The target is a nitroreductase from Pontibacter, possibly a single domain of the protein. The site comprises helical residues and an adjoining loop, and the binder is a 120-residue nanobody, numbered sequentially rather than by an antibody scheme. All structures and binding outcomes here are computed, not measured.

Target sequence: MATSTENKIAVHQLIESRWSPRAFTNESVSEEQMETLFEAARWAPSAMNEQPWRFIYATKENREAFDKLFSCLVEGNSWAKNASALFITVAKKNYDFNGKLNSVALHDVGLATGNILLQATDMGLHVHLMGGYDAARAQVVLGIPEGFEPVAMGAVGYAGDPESLPEGLKTRELAPRQRKPLSELAFKGEWNQQ

Starting nanobody: QVQLQESGGGLVQPGGSLRLSCAASGSLFEKFDVGWYRQDPGKGRELVALILSRGIAAYAGSVKGRFTISRDNAKNTVYLEMSSLKPEDTAVYYCNARRFLDDGSSLNFWGQGTQVTVSS

The two are predicted to dock like this:
């Protein structure tokens, strides 16, 4: 509910409602649900249809794979041990057809990841993306080959009770959602920051 | 408080083998993830092998098939068995132990390192 800023522009409810919880229930996420998320990712657009995105994931039921993914997270993301699934997004750095750097590979992985977020929201799931992971460790632990680089990790599950979190994280979980004014983000014709 | 002491380094011919040990003092070492890192002078440390507290092991591509990491929790020791050694394996090898705590903090300890030299 927006109470302090006037927002008169309507967007699709999935875009508005999507959010990133840290508290998750113990409810399992199935392999079929995870496959649905990556199918949504597969339909993202990409430069030259390069499709530079790759995903490595595990549900809690695959304990070995889950533990490998979790081991890549930094201390500040240790709450993600309680997620029902973890994944990492990976970018293929170079074009197949000429071997040259794909300067928009990370951008296109972001487009695919955005599809995952909206698909999850539509299914009653939630995703929390994390930049707080050790990329060099991920390369080793997850066997990510040369020519590919980790981009972000994600926690997947059903939103749980914020009371289950340490006090600092609980406060952040309960904080009101805020967005910068559109005038700070979108400019007609040229850069125009007042 | 955990203190880590590496041992087992030395000079070896190409194709040879060494066994590195990381002995820990302190309680609950079995709860730690333990990694072997290596470092050339002037470069950052490279993770070569990792063993999780539950015993799952992982290896860098450059050493997979030649190195084996294992742990003996009764002796508070993690081992790195190195075989088919190559000159490019020459480095100082460091043991690292890391554990996340329930309050969101972590414990992270490093040993002093042991030199491995592979030279004809």
């Amino acid at each position: 509910m927006a109470t302090s800023t006037e927002n008169k522009i309507a967007v699709h409810q999935l875009i508005e409602s999507r959010w990133s919880p840290r508290a998750f229930t113990n409810e399992s996420v199935s392999e079929e649900q995870m496959e649905t998320l990556f199918e949504a990712a597969r339909w993202a657009p990409s430069a030259m249809n390069e499709q530079p995105w790759r995903f490595i994931y595990a549900t809690k039921e695959n304990r070995e794979a889950f533990d490998k993914l979790f081991s890549c997270l930094v201390e500040g993301n240790s709450w993600a041990k309680n997620a029902s699934a973890l994944f990492i997004t990976v970018a293929k750095k170079n074009y197949d057809f000429n071997g040259k750097l794909n300067s928009v590979a990370l951008h296109d992985v972001g487009l695919a990841t955005g599809n995952i977020l909206l698909q999850a929201t539509d299914m009653g799931l939630h995703v929390h993306l994390m930049g707080g992971y050790d990329a060099a460790r991920a390369q080793v632990v997850l066997g990510i080959p040369e020519g590919f680089e980790p981009v972000a990790m994600g926690a997947v599950g059903y939103a749980g009770d914020p009371e289950s979190l340490p006090e600092g994280l609980k406060t952040r979980e309960l904080a009101p959602r805020q967005r910068k004014p559109l005038s700070e983000l979108a400019f007609k014709g040229e850069w125009n920051q007042q | 408080q955990v203190q880590l002491q590496e041992s087992g380094g030395g000079l070896v011919q190409p194709g040879g083998s060494l066994r590195l040990s990381c002995a820990a003092s302190g309680s609950l070492f079995e709860k730690f993830d333990v990694g072997w890192y290596r470092q050339d002078p002037g470069k950052g440390r490279e993770l070569v092998a990792l063993i999780l507290s539950r015993g799952i092991a992982a290896y860098a591509g450059s050493v997979k098939g030649r190195f084996t990491i294992s742990r003996d929790n009764a002796k508070n020791t993690v081992y790195l068995e190195m075989s088919s050694l190559k000159p490019e394996d020459t480095a100082v090898y460091y043991c690292n132990a890391r554990r996340f705590l329930d309050d969101g903090s972590s414990l992270n300890f490093w040993g002093q390192g042991t030199q491995v030299t592979v030279s004809s």

Each round makes replacements in the working design, the best nanobody so far. The starting one has no reliably predicted pose.

## Round 1: D33H, R98Y

Do D33H in CDR1 and R98Y in CDR3 improve binding, or are they a liability?

Result: A predicted liability. Two charges give way to aromatic rings, but neither version docks convincingly, so contacts cannot explain it. The starting design stays.

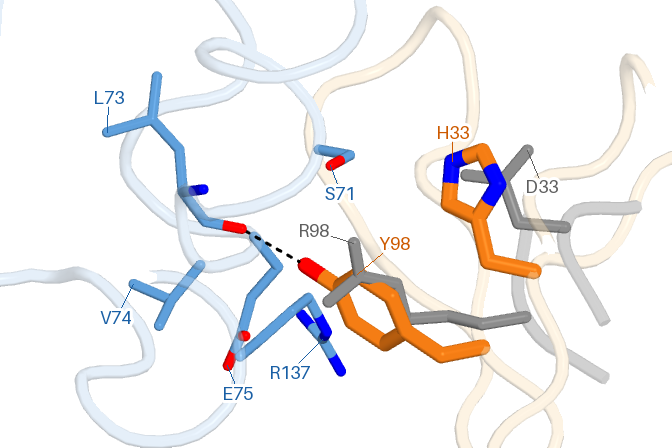
R98Y and D33H with target Ser71, Glu75 and Arg137; in close-ups, old side chains are gray, new ones orange and target residues blue. The close-ups each come from a single predicted structure, whose polar contacts are dashed; some don't hold up in repeat predictions, and the text doesn't count them.

## Round 2: L50W, L52N

Up, down or flat: binding after L50W and L52N in CDR2?

Result: Down, by prediction. One leucine becomes bulkier and the other polar, with still no dependable pose to interpret. Both are dropped.

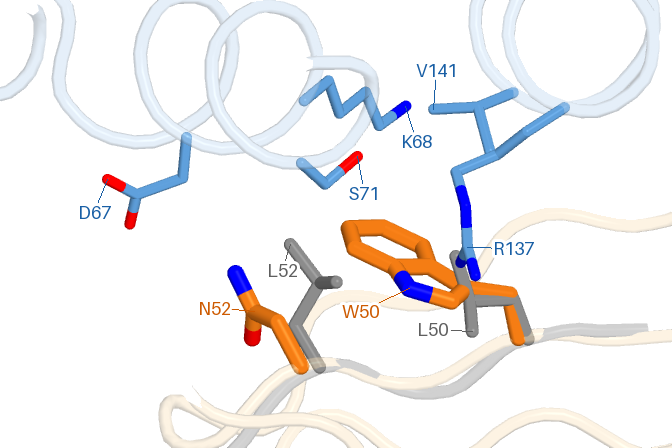
L50W and L52N with target Lys68, Ser71 and Arg137.

## Round 3: A58S, R98Y

Are A58S in CDR2 and R98Y likely to make the binder stickier?

Result: Yes, likely stickier. A pose emerges, with binder Ser58 against target Val141 and binder Tyr98 hydrogen-bonding to the target's Glu75 backbone. Removing arginine may also ease repulsion from target Arg137, though neither replacement is isolated. Both enter the working design.

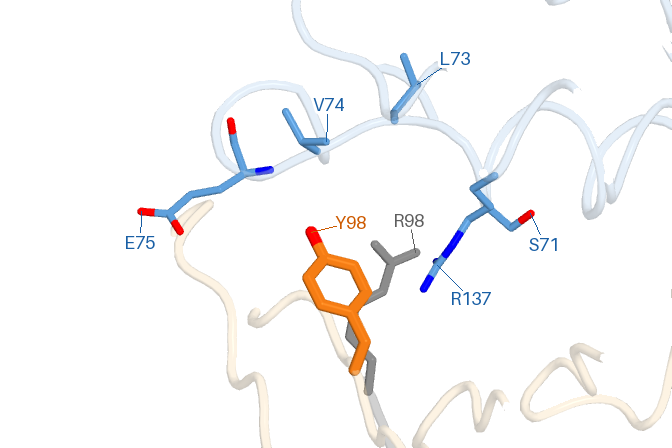
R98Y with target Glu75 and Arg137.

## Round 4: I56L, Y98S

Would you expect I56L in CDR2 and Y98S to loosen the binder's hold?

Result: Yes, the modelled hold loosens. Binder Ile56 had rested on target Glu64 and Lys68, and serine is probably too short for tyrosine's hydrogen bond. The pose becomes uncertain, and neither is kept.

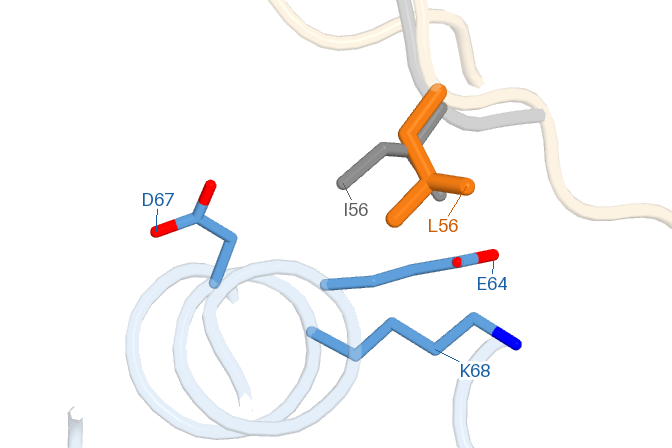
I56L with target Glu64 and Lys68.

## Round 5: I56P, S58R, Y59F

Should the CDR2 replacements I56P, S58R and Y59F go into affinity maturation?

Result: No; they are predicted to undermine binding severely, leaving no clear pose. Proline may distort the binder's loop, and arginine may crowd target Val141. Binder Tyr59 had only grazed target Val140.

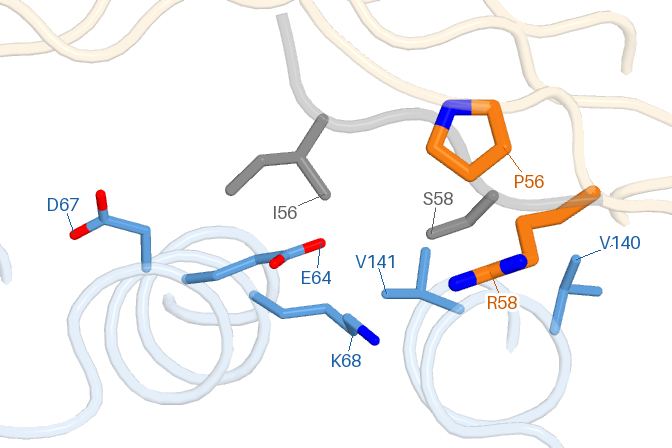
S58R and I56P with target Glu64, Lys68 and Val141.

## Round 6: L50E, F100Y

Are L50E and the CDR3 replacement F100Y harmful or helpful?

Result: Very harmful in the prediction, and both are discarded. Glutamate could in principle pair with target Arg137, which binder Leu50 lay against, yet no credible pose remains. Binder Phe100 had contacted target Phe70, Leu73, Val74, Glu75 and Ser78, a partly greasy patch that may not accommodate a hydroxyl.

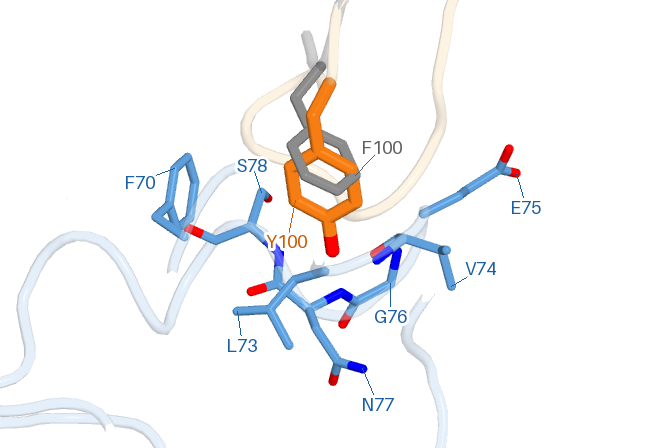
F100Y, laid onto the earlier design's pose, with target Phe70, Leu73 and Val74.

## Round 7: L50I, Y59V, F100L

Do L50I, Y59V and F100L improve binding, or are they a liability?

Result: They greatly improve predicted binding, and all are carried forward. Binder Ile50 reaches target Val141 as well as Arg137, while Val59 still only brushes target Val140. Binder Leu100 keeps phenylalanine's contacts except target Glu75, and binder Leu52 leaves target Asp67.

The backbones of binder Leu101, Asp102 and Gly104 now hydrogen-bond to target Ser78. The smaller leucine may let CDR3 settle closer, but the three replacements share the credit.

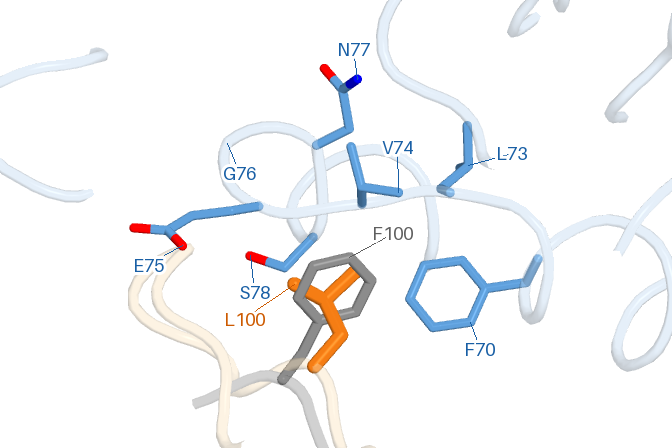
F100L with target Phe70, Leu73, Val74 and Ser78.

## Round 8: I50T, G104K

Up, down or flat: binding after I50T and G104K in CDR3?

Result: Sharply down in the model, with no trustworthy pose; neither stays. Threonine offers target Val141 less nonpolar surface. Binder Gly104 had bonded through its backbone to target Gly76 and Ser78, a close approach that a side chain may obstruct.

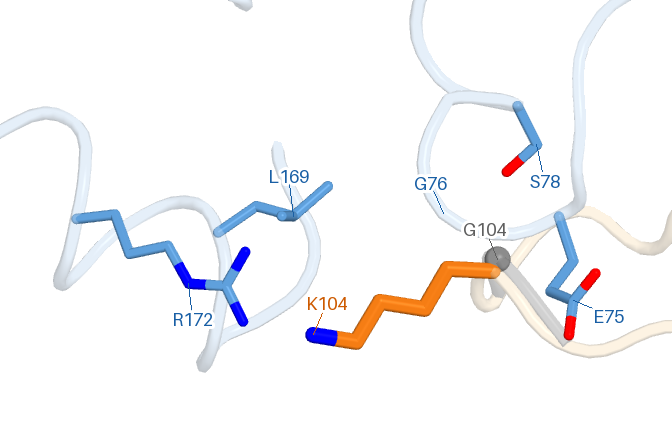
G104K with target Gly76 and Ser78.

## Round 9: L100F, G104S, S105W

Are L100F, G104S and S105W likely to make the binder stickier?

Result: No, likely far less sticky, so the working design stands. All add bulk to CDR3, where binder Leu100 and Gly104 fit against the target and Ser105 skims target Glu75. Crowding may explain why the pose is lost.

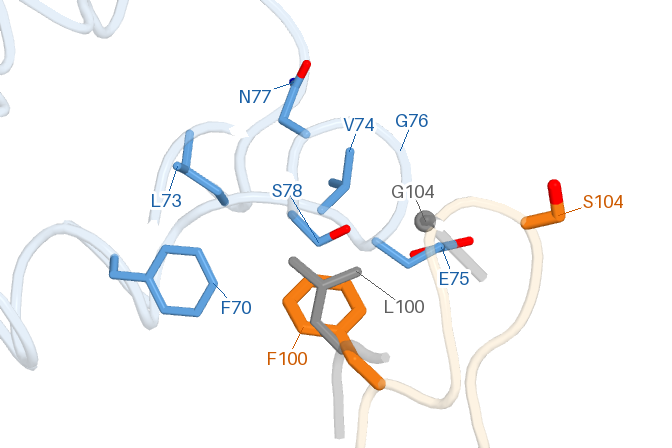
L100F and G104S with target Leu73, Val74, Gly76 and Ser78.

## Round 10: S58L, D103N

Would you expect S58L and D103N in CDR3 to loosen the hold?

Result: Yes, the predicted hold loosens greatly, and both are rejected. Binder Ser58 now lies against target Val140, and Asp103 hardly meets target Ser78. No firm pose survives; as with arginine earlier, position 58 may lack room.

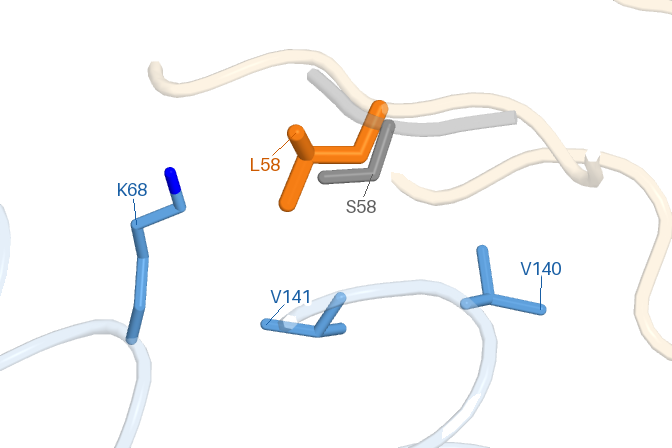
S58L with target Val140 and Val141.

## Round 11: D102F, G104Q, S105A

Should the CDR3 replacements D102F, G104Q and S105A go into affinity maturation?

Result: No; computed binding falls steeply. Binder Phe102 lies against target Ser78, Trp79, Lys81 and Pro166, but forfeits aspartate's salt bridge to Lys81. Binder positions 101, 102 and 104 lose their backbone hydrogen bonds, and position 105 remains marginal. New contacts, including a salt bridge from binder Asp33 to target Arg137, apparently cannot compensate.

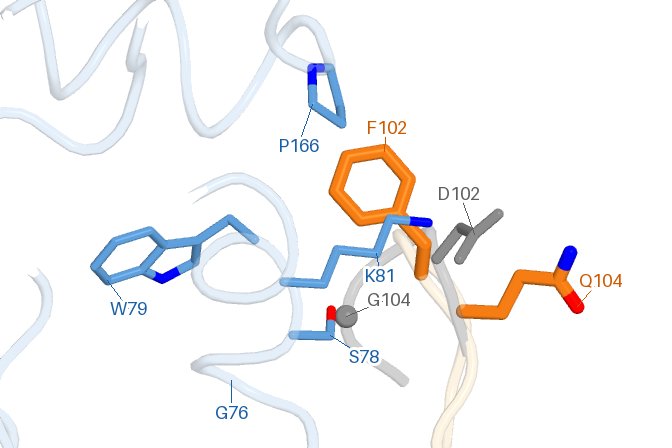
D102F and G104Q with target Gly76, Ser78, Trp79 and Lys81.

## Round 12: L52N, G104D

Are L52N and G104D harmful or helpful?

Result: Strongly harmful, the model suggests, so neither is retained. Binder Leu52 had covered target Lys68 and Ser71, and Gly104 had bonded to the target loop. The pose becomes unreliable, as with the earlier replacements of this glycine by lysine and serine.

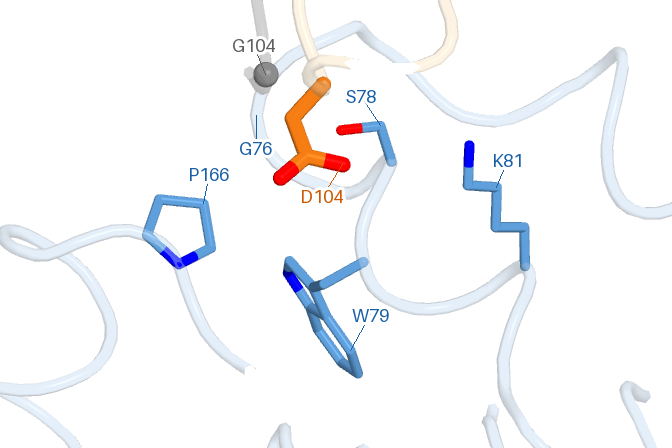
G104D with target Gly76 and Ser78.

## Round 13: D33A, Y98D, D102S

Do D33A, Y98D and D102S improve binding, or are they a liability?

Result: A major predicted liability, and none is kept. Binder Asp98 forms a salt bridge with target Arg137, where tyrosine had packed, while position 33 still makes little contact. However, binder Ser102 releases target Ser78 and Lys81, Leu100 leaves target Leu73 and Val74, and Ile50 leaves target Val141. These losses seem to outweigh the gains.

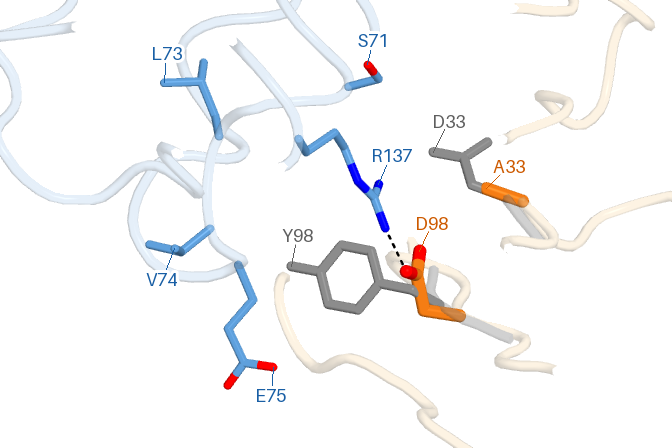
Y98D and D33A with target Ser71 and Arg137.

## Round 14: D33H, S106F

Up, down or flat: binding after D33H and S106F in CDR3?

Result: Up, by prediction, and both join the working design. Binder His33 packs against target Ser71, which aspartate scarcely reached. Binder Phe106 trades a hydrogen bond to target Glu75 for packing on Val74 and Glu75. Hydrogen bonds also appear from binder Asn96 to target Arg137 and from binder Tyr98 to the target's Ser71 backbone.

D33H was in the weaker variant of round 1, so its partners and background may matter.

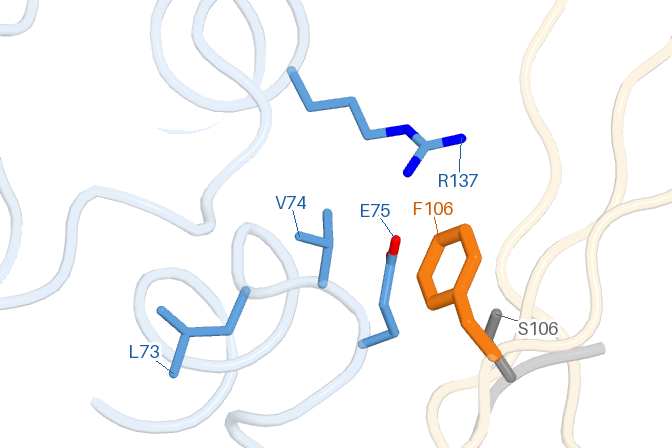
S106F with target Val74 and Glu75.

## Round 15: N96D, L101I

Are N96D and L101I in CDR3 likely to make the binder stickier?

Result: No, likely about the same, so the working design is unchanged. Binder Asp96 turns the hydrogen bond with target Arg137 into a salt bridge, perhaps offset by the cost of stripping water from a charge. Binder Ile101 keeps the backbone bond to target Ser78.

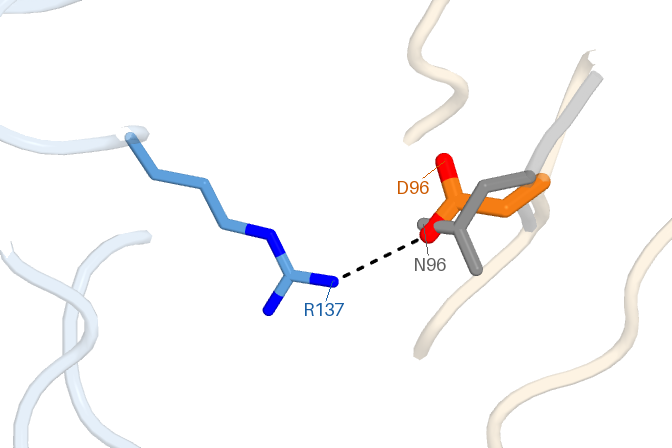
N96D with target Arg137.

## Round 16: L101I, S105E, N108D

Would you expect L101I, S105E and N108D in CDR3 to loosen the hold?

Result: Yes, it is predicted to loosen greatly, and all are dropped. The contacts do not explain this: binder 101 keeps its bond, 105 has no stable partner, and 108 still just grazes target Arg137. Since L101I seemed tolerated in round 15, the added negative charges are the likelier cause.

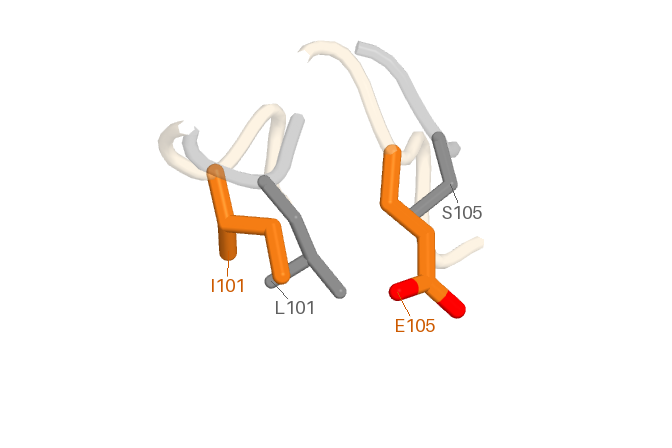
L101I and S105E, with no target residue close enough to draw.

## Round 17: L52K, I56F

Should L52K and I56F go into affinity maturation?

Result: No; they badly undermine modelled binding, leaving the pose unresolved. Binder Leu52 and Ile56 both leaned on target Lys68. A lysine could repel it, and a phenyl ring may fit poorly.

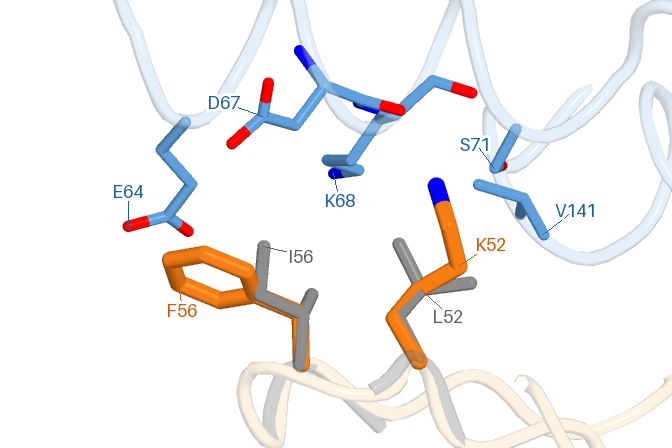
L52K and I56F, laid onto the earlier design's pose, with target Glu64, Lys68 and Ser71.

## Round 18: L101I, D102S, F106S

Are L101I, D102S and F106S harmful or helpful?

Result: Very harmful, by prediction, and none is adopted. Backbone bonds from binder 101 and 102 to target Ser78 persist, but the salt bridge to target Lys81 disappears. Binder Ser106 regains its hydrogen bond to target Glu75 at the expense of packing. Binder Asn96 releases target Arg137, and Tyr98 shifts its bond from target Ser71 to Leu73.

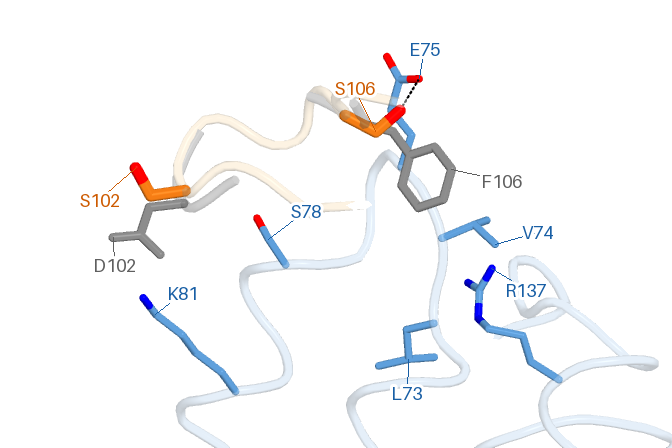
F106S and D102S with target Val74, Glu75 and Lys81.

## What this target wants

The best design comes from round 14. It carries D33H, L50I, A58S, Y59V, R98Y, F100L and S106F, and is predicted to bind far better than the start, with a confidently modelled interface.

Final nanobody: QVQLQESGGGLVQPGGSLRLSCAASGSLFEKFHVGWYRQDPGKGRELVAIILSRGIASVAGSVKGRFTISRDNAKNTVYLEMSSLKPEDTAVYYCNAYRLLDDGSFLNFWGQGTQVTVSS

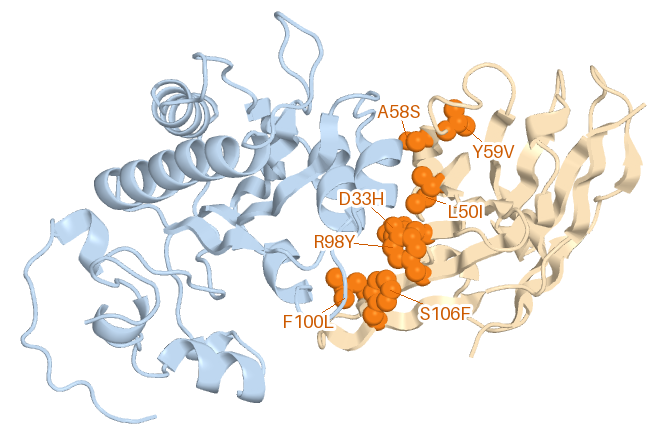
The final complex, with the target pale blue, the binder pale orange and side chains that differ from the start as orange spheres.

Because replacements came in groups, individual preferences are inferences. In CDR3, the predictions favor binder Leu100 against target Phe70, Leu73 and Val74, Phe106 over target Val74 and Glu75, and Asp102 paired with target Lys81. Binder Gly104 appears to let the loop's backbone bond to target Gly76 and Ser78. Binder Tyr98 spans target Ser71 and Arg137, and either asparagine or aspartate at binder 96 can engage Arg137.

Along the target's helices, they favor aliphatic binder residues: Leu47 and Ile50 around target Arg137, Val140 and Val141, and Leu52 and Ile56 on target Lys68. Binder His33 meets target Ser71, the small Ser58 meets target Val140, and Arg54 pairs with target Asp67 despite lying near target Arg63.

The predictions argue against a side chain at binder 104, bulk at 58, aromatics at 100, polar residues at 50 or 52, losing the acid at 102, and adding acids at 105 and 108 together. A new salt bridge to target Arg137 does not appear to make up for lost packing or backbone hydrogen bonds.